A helical surface that mixes exposed hydrophobic side chains with charged and polar ones poses a chemical problem: a binder must cover the former without depriving the latter of water or hydrogen-bonding partners. The target here, an Entamoeba protein of the solute carrier organic anion transporter family, presented such a site to an 88-residue minibinder.

Target sequence, possibly a single domain: MGCGSSAPEPAPVQQRPQPRKVDPAVEERRRKEKAEEAKWVEIAKKQGPPEPKIPQLPPNPTEQQYKQFMIDRFEHEGWENQIILLARKLRAENQAH

Starting binder sequence: SKLARAKDLVARLIPRLQKYAQPGDPAVEDVVERLTDAVERFDGPLAEFARILDDITTDGIRETGNPDNAELLRLLRDFIREVMAWLQ

Computed backbone of the complex, before any changes:
Amino acid sequence: MGCGSSAPEPAPVQQRPQPRKVDPAVEERRRKEKAEEAKWVEIAKKQGPPEPKIPQLPPNPTEQQYKQFMIDRFEHEGWENQIILLARKLRAENQAH
Amino acid sequence: SKLARAKDLVARLIPRLQKYAQPGDPAVEDVVERLTDAVERFDGPLAEFARILDDITTDGIRETGNPDNAELLRLLRDFIREVMAWLQ
């Protein structure tokens, strides 16, 4: 059974958008960069302000519960952004040495 | 009313914007001033309030030269959009 569609994909206007890269050296560099970034995020979490409470929303919330949940979400996401900024600062300071 | 509840939420978000923004950014200060004014003075349909808030935050995103504050203002705009959709 042809799944729902009769037509094969028509020839693309750009014949074949070439793929994502698969160069192993480039991929390795990106993997190392991600690991380094994660290292500095963990360092920043230890030095930065404490994590605010994790937002919780009960089932069938009242309007007031929903509003408080949204405020808590914004607070937590603001904290996460602060941690990322601190990680970038600490990494840059380390590289300047 | 729904408008009063929307204003209460925005009023509560303003100090969090100020807490997490990088200091000394006139675009963020302008967003705070305009949001405060809208909370205090707007009197009209909730949908118009939502459009005003969207304009204020979008202008701030465009005007800030600080990419970290631009990201925070995008976060704020997304939250406001979500709450306004929920209230409407």
């Amino acid at each position: 059974m042809g799944c729902g569609s009769s037509a094969p994909e028509p020839a693309p206007v750009q014949q074949r958008p070439q793929p994502r890269k698969v160069d192993p050296a480039v991929e390795e560099r990106r993997r190392k960069e991600k690991a380094e970034e994660a290292k500095w995020v963990e360092i920043a979490k230890k030095q930065g302000p404490p994590e605010p409470k994790i937002p919780q929303l009960p089932p069938n919330p009242t309007e007031q519960q929903y509003k408080q949940f949204m405020i808590d979400r914004f607070e937590h996401e603001g904290w996460e952004n602060q941690i990322i900024l601190l990680a970038r600062k600490l990494r840059a300071e380390n590289q300047a040495h | 009313s729904k408008l009063a509840r929307a204003k209460d939420l925005v009023a509560r978000l303003i100090p969090r914007l100020q807490k997490y923004a990088q200091p000394g950014d006139p675009a963020v200060e302008d967003v705070v001033e305009r949001l405060t004014d809208a909370v205090e003075r707007f009197d009209g349909p909730l949908a118009e309030f939502a459009r005003i808030l969207d304009d204020i935050t979008t202008d701030g995103i465009r005007e800030t030269g600080n990419p970290d504050n631009a990201e925070l203002l995008r976060l704020l705009r997304d939250f406001i959009r979500e709450v306004m959709a929920w209230l409407q």

All structures, and every gain, loss or neutral effect, were computed rather than measured. Each substitution was made in the binder and compared with the best design so far.

## Mutant 1: Leu76Tyr

Binder Leu76, in helix 4, rested against target Phe74. Following Leu76Tyr, the complex was predicted to be less stable. The mutant could not be placed reliably on the target, so its contacts were unknown; a larger, hydroxyl-bearing ring may have fitted poorly. The starting design was retained.

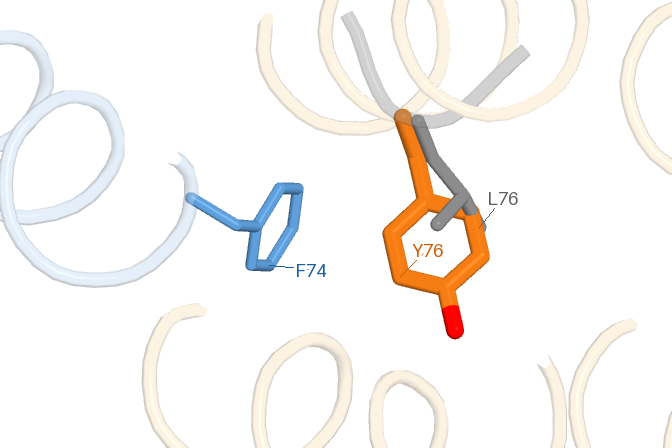
Leu76Tyr beside target Phe74, with the old side chain in gray, the new one in orange and the target in blue. In every panel, a dashed line is a polar contact in that particular model; the description keeps to bonds found in a majority of the models.

## Mutant 2: Arg16Ile

Binder Arg16, in helix 1, touched target Ile71 and Phe74 and formed a salt bridge with Glu75. In the Arg16Ile variant, the modelled interaction was strengthened. Isoleucine lay against Phe74 and Glu75, giving up the bridge and the Ile71 contact. A compact hydrophobic group probably suited the aromatic ring better than a flexible, charged one. Ile16 was carried forward.

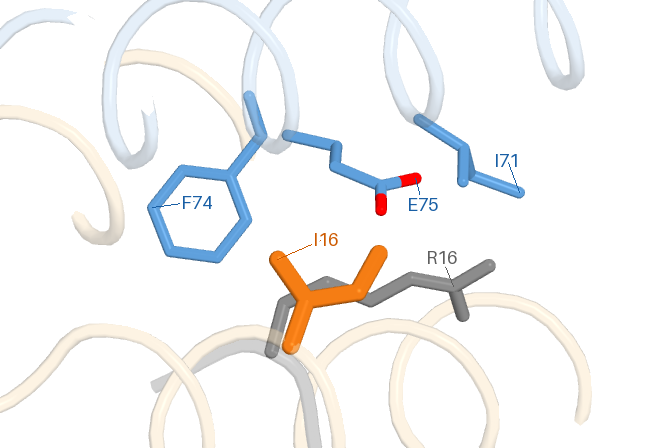
Arg16Ile with target Ile71, Phe74 and Glu75.

## Mutant 3: Leu13Lys

Binder Leu13, in helix 1, contacted target Ile71 and Phe74. The prediction for Leu13Lys was a large loss in affinity, and leucine stayed. No dependable bound arrangement emerged, plausibly because burying a charge against these hydrophobic residues would strip it of water without compensation.

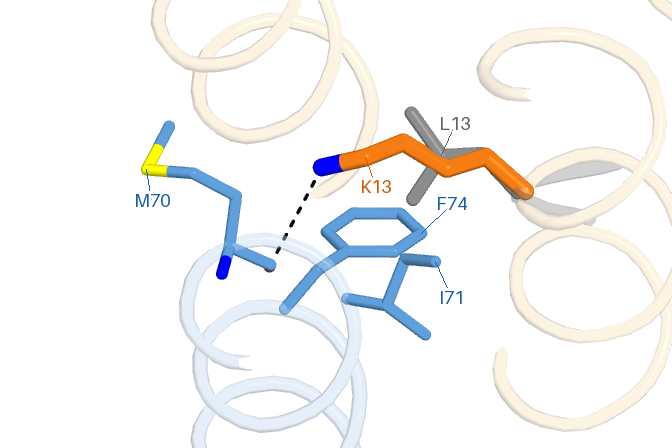
Leu13Lys with target Met70, Ile71 and Phe74.

## Mutant 4: Asp68Gly

Binder Asp68, in helix 4, leaned on target Leu85. Following Asp68Gly, the computed complex was far more stable. The glycine backbone hydrogen-bonded to target Asn81, which also gained a contact with binder Glu71. Removing a carboxylate from beside leucine may have lowered the cost of shedding water and let the helix approach more closely. Gly68 was carried forward with Ile16.

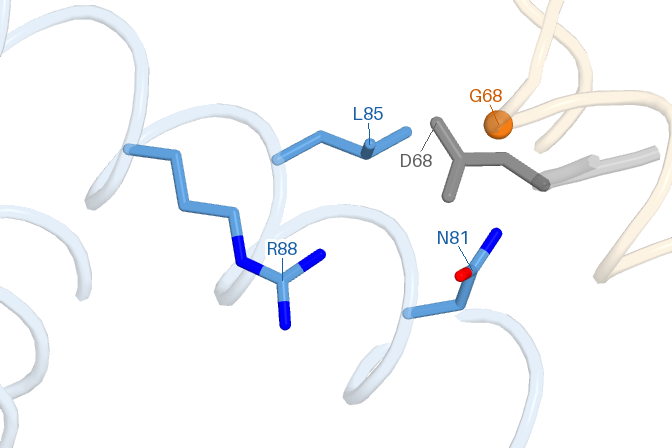
Asp68Gly with target Asn81, Leu85 and Arg88.

## Mutant 5: Leu75Trp

Binder Leu75, in helix 4, met target Phe74 and Glu77. In the Leu75Trp variant, the predicted interaction was weakened. Tryptophan kept both partners and new contacts appeared elsewhere, but binder Glu82 lost its salt bridge to target Arg73. The bulky indole may have shifted the binder's seating. Leucine was kept.

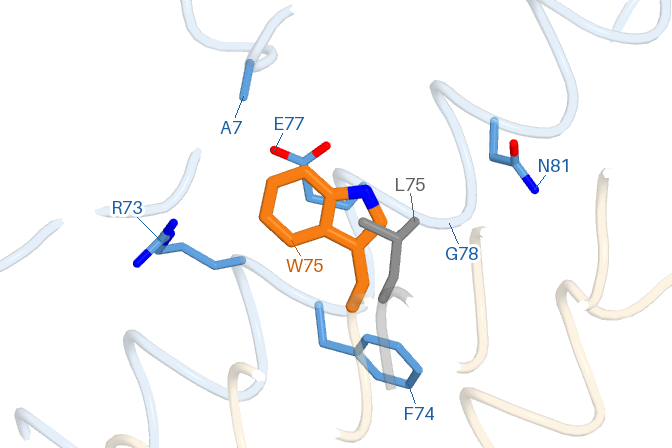
Leu75Trp with target Arg73, Phe74, Glu77, Gly78 and Asn81.

## Mutant 6: Leu9Ala

Binder Leu9, in helix 1, lay against target Lys67 and Ile71. For Leu9Ala, the expected result was no real difference in affinity. Alanine reached only Lys67, suggesting that this position's contact with Ile71 contributed little. The substitution was not adopted.

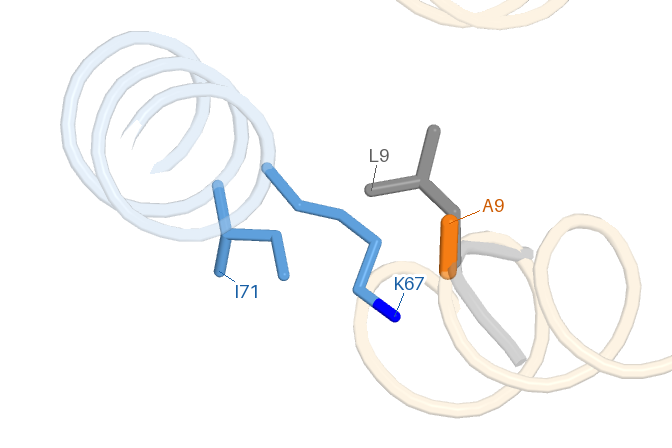
Leu9Ala with target Lys67 and Ile71.

## Mutant 7: Asp8Thr

Binder Asp8, in helix 1, formed a salt bridge with target Lys67. Following Asp8Thr, the modelled complex was about equally stable. Threonine made no persistent target contact. Exposed ion pairs often yield little because water competes for both charges, which may have applied here. Aspartate remained.

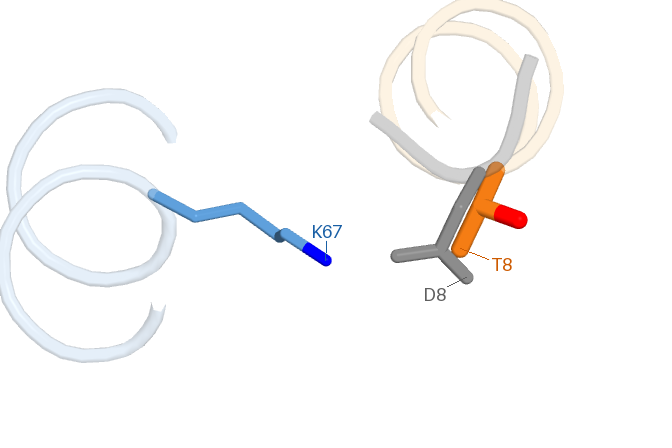
Asp8Thr with target Lys67.

## Mutant 8: Arg5Leu

Binder Arg5, in helix 1, lay along target Glu63 and paired with its charge. In the Arg5Leu variant, the computed interaction was preserved. Leucine touched Glu63 and target Lys67, so added packing perhaps offset the missing salt bridge. Arginine was retained.

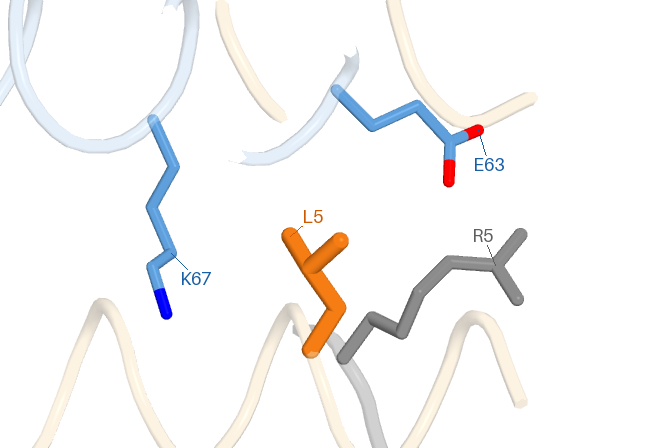
Arg5Leu with target Glu63 and Lys67.

## Mutant 9: Tyr20Trp

Binder Tyr20, in helix 1, covered target Glu75, Gly78, Trp79 and Gln82, with a hydrogen bond to Glu75 and a backbone hydrogen bond to Gln82. Tyr20Trp was predicted to make little difference to affinity. Tryptophan contacted target Pro49, Gly78, Trp79 and Gln82 and hydrogen-bonded to the Glu75 backbone, while binder Gln22 gained a hydrogen bond to Gln82. The exchange appeared even, and tyrosine stayed.

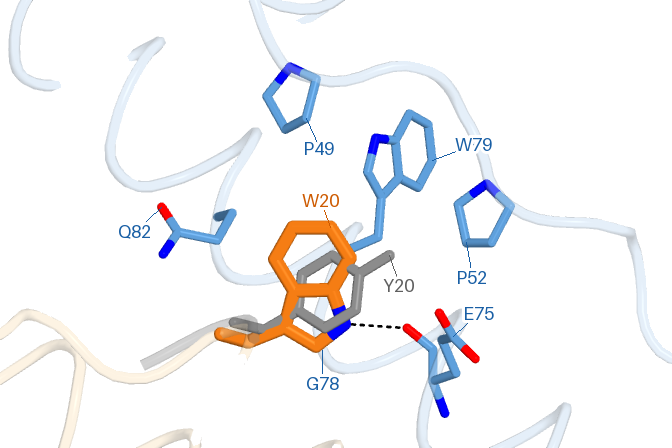
Tyr20Trp with target Pro49, Glu75, Gly78, Trp79 and Gln82.

## Mutant 10: Glu82Val

Binder Glu82, in helix 4, touched target Met70 and formed an ion pair with Arg73. Following Glu82Val, predicted stability was essentially unchanged. Valine kept only the Met70 contact, implying that the charge was dispensable. The substitution was not carried forward.

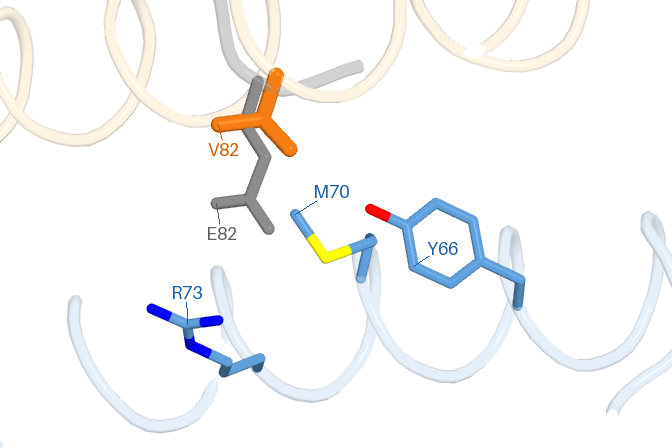
Glu82Val with target Tyr66, Met70 and Arg73.

## Mutant 11: Ala21His

Binder Ala21, in a loop, only grazed target Gln82. In the Ala21His variant, the modelled interaction was maintained. Histidine made similarly marginal contact, probably because the position was too peripheral to engage the target. Alanine was kept.

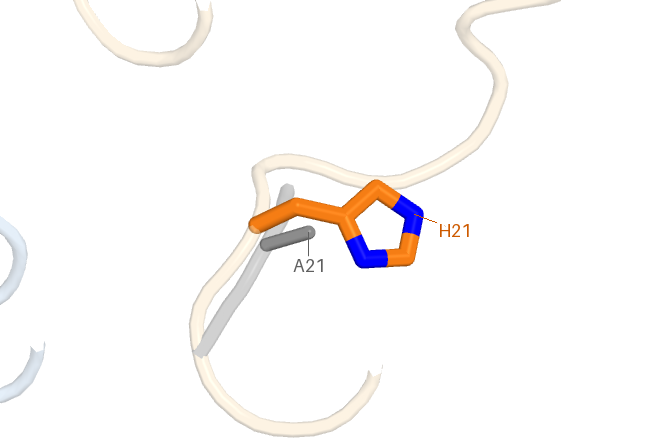
Ala21His, with no target residue near enough to be drawn.

## Mutant 12: Phe79Thr

Binder Phe79, in helix 4, spanned target Met70, Arg73, Phe74 and Glu77. The prediction for Phe79Thr was a gain in affinity. Threonine touched only Met70 and Phe74, while binder Leu87 now reached target Glu63. The contacts alone did not explain the gain, although the smaller side chain may have let helix 4 settle better. Thr79 joined the best design so far.

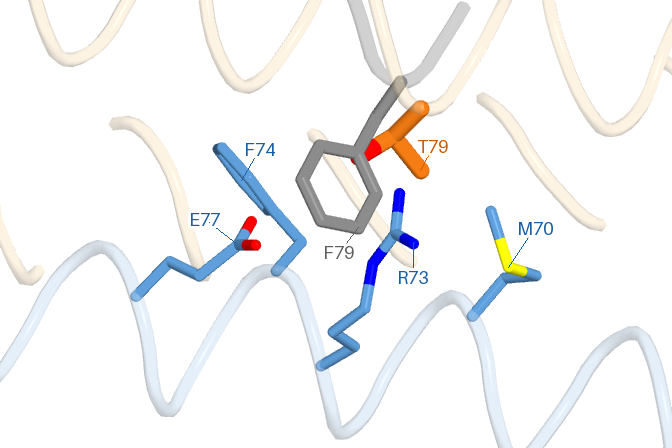
Phe79Thr with target Met70, Arg73, Phe74 and Glu77.

## Mutant 13: Trp86Tyr

Binder Trp86, in helix 4, rested on target Glu63 and Tyr66. Following Trp86Tyr, the computed complex was about as stable as before. Tyrosine met the same partners, so a single aromatic ring apparently sufficed. Tryptophan remained.

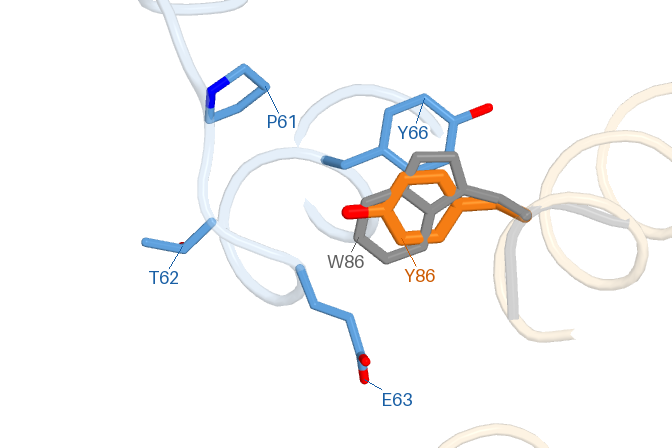
Trp86Tyr with target Pro61, Thr62, Glu63 and Tyr66.

## Mutant 14: Tyr20Trp with Thr79 present

Binder Tyr20 still engaged target Glu75, Gly78, Trp79 and Gln82. In this Tyr20Trp variant, the predicted interaction was preserved. Tryptophan and binder Gln22 made the contacts seen in mutant 9; elsewhere, binder Val83 gained target Tyr66 and binder Leu9 lost target Lys67. These shifts seemingly balanced, and tyrosine was retained.

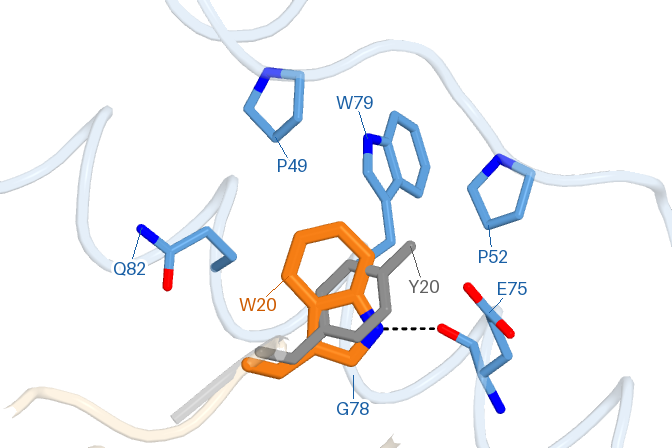
Tyr20Trp with target Pro49, Glu75, Gly78, Trp79 and Gln82.

## Mutant 15: Arg5Leu with Thr79 present

Binder Arg5 still lay against target Glu63 in a salt bridge. For Arg5Leu in this background, computed affinity showed no real difference. Leucine again touched target Glu63 and Lys67, while binder Leu87 lost Glu63. The bridge again seemed replaceable, but arginine stayed.

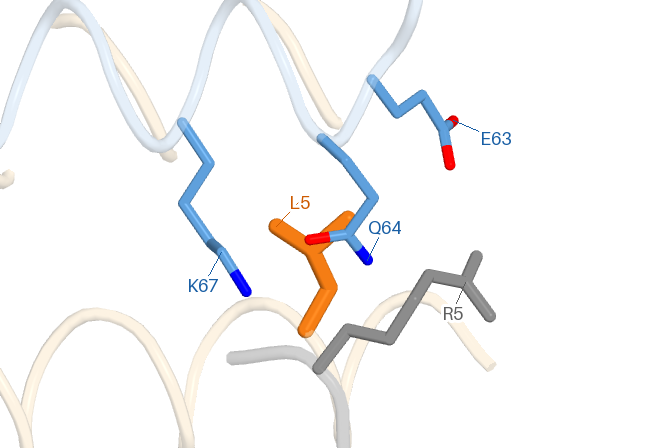
Arg5Leu with target Glu63, Gln64 and Lys67.

## Mutant 16: Glu82Gln

Binder Glu82 continued to contact target Met70 and pair with Arg73. Following Glu82Gln, the modelled complex was similarly stable. The neutral amide kept Met70 without the salt bridge, suggesting, as valine had, that the ion pair added little. Glutamate was kept.

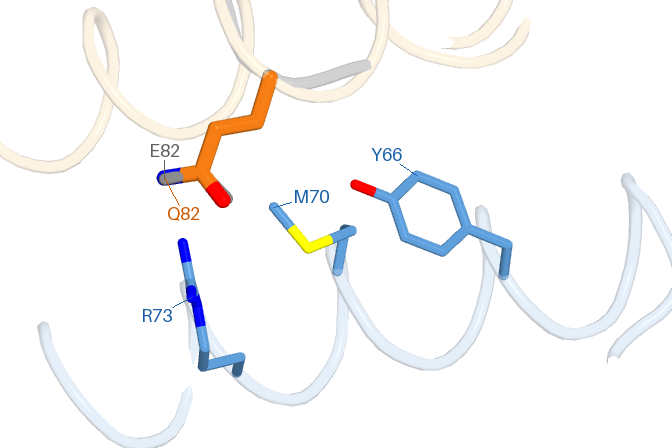
Glu82Gln with target Tyr66, Met70 and Arg73.

## Mutant 17: Leu17Trp

Binder Leu17, in helix 1, just brushed target Phe74. In the Leu17Trp variant, the computed interaction was weakened. Tryptophan pressed against Phe74 and binder Trp86 gained target Met70, but binder Leu72, Thr79 and Leu87 lost target Phe74, Met70 and Glu63, respectively. The large ring probably displaced helix 4 packing. Leucine remained.

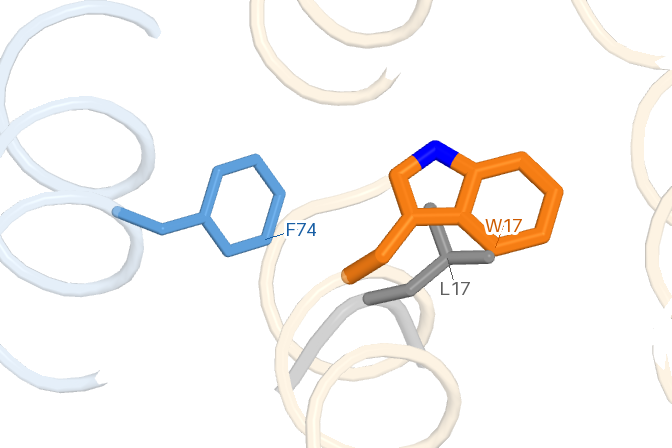
Leu17Trp with target Phe74.

## Mutant 18: Tyr20Gln

Binder Tyr20 covered target Glu75, Gly78, Trp79 and Gln82. Tyr20Gln was predicted to leave affinity about the same. Glutamine hydrogen-bonded to the Glu75 backbone and touched Gly78 and Gln82, but not Trp79. Like tyrosine and tryptophan, it could both pack and donate a hydrogen bond, which may have sufficed. Tyrosine stayed.

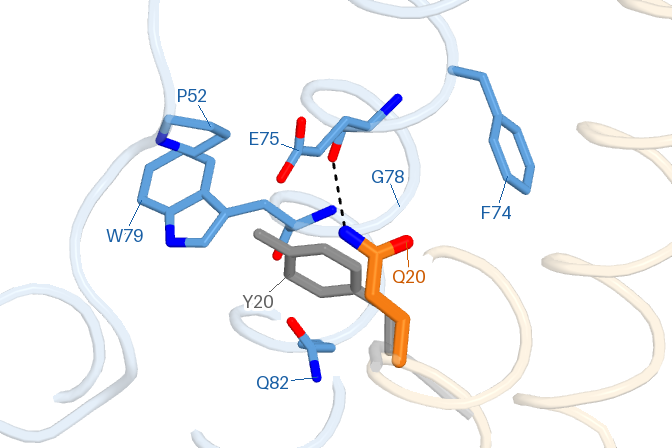
Tyr20Gln with target Glu75, Gly78, Trp79 and Gln82.

## The resulting design and the target's preferences

The best design overall combined Arg16Ile, Asp68Gly and Phe79Thr. It was predicted to bind far better than the starting design, and its interface was modelled with confidence.

Final binder sequence: SKLARAKDLVARLIPILQKYAQPGDPAVEDVVERLTDAVERFDGPLAEFARILDDITTDGIRETGNPGNAELLRLLRDTIREVMAWLQ

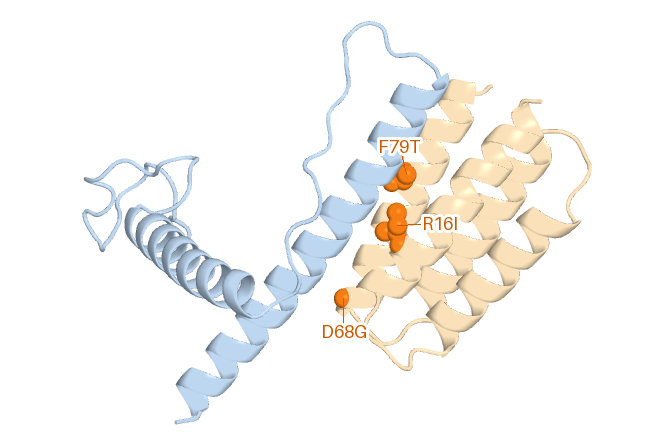
The whole final complex, with the target in pale blue, the binder in pale orange and the side chains that differ from the start as orange spheres.

The predictions favored a binder whose helices 1 and 4 covered target Met70, Ile71 and especially Phe74 with moderately sized side chains: leucine at binder positions 13, 75 and 76, isoleucine at 16 and threonine at 79. Binder Leu72 and Val83 also lined this patch but were not varied. Glycine was strongly favored over aspartate at binder position 68, where the backbone met target Asn81.

The surrounding binder positions were more permissive. Position 20 accepted tyrosine, tryptophan or glutamine, position 86 tryptophan or tyrosine, and position 9 alanine, while the salt bridges from positions 5, 8 and 82 could each be removed with little predicted effect. The predictions argued against crowding target Phe74 with large aromatic rings at binder positions 17, 75, 76 or 79, and against placing positively charged side chains beside it at 13 or 16.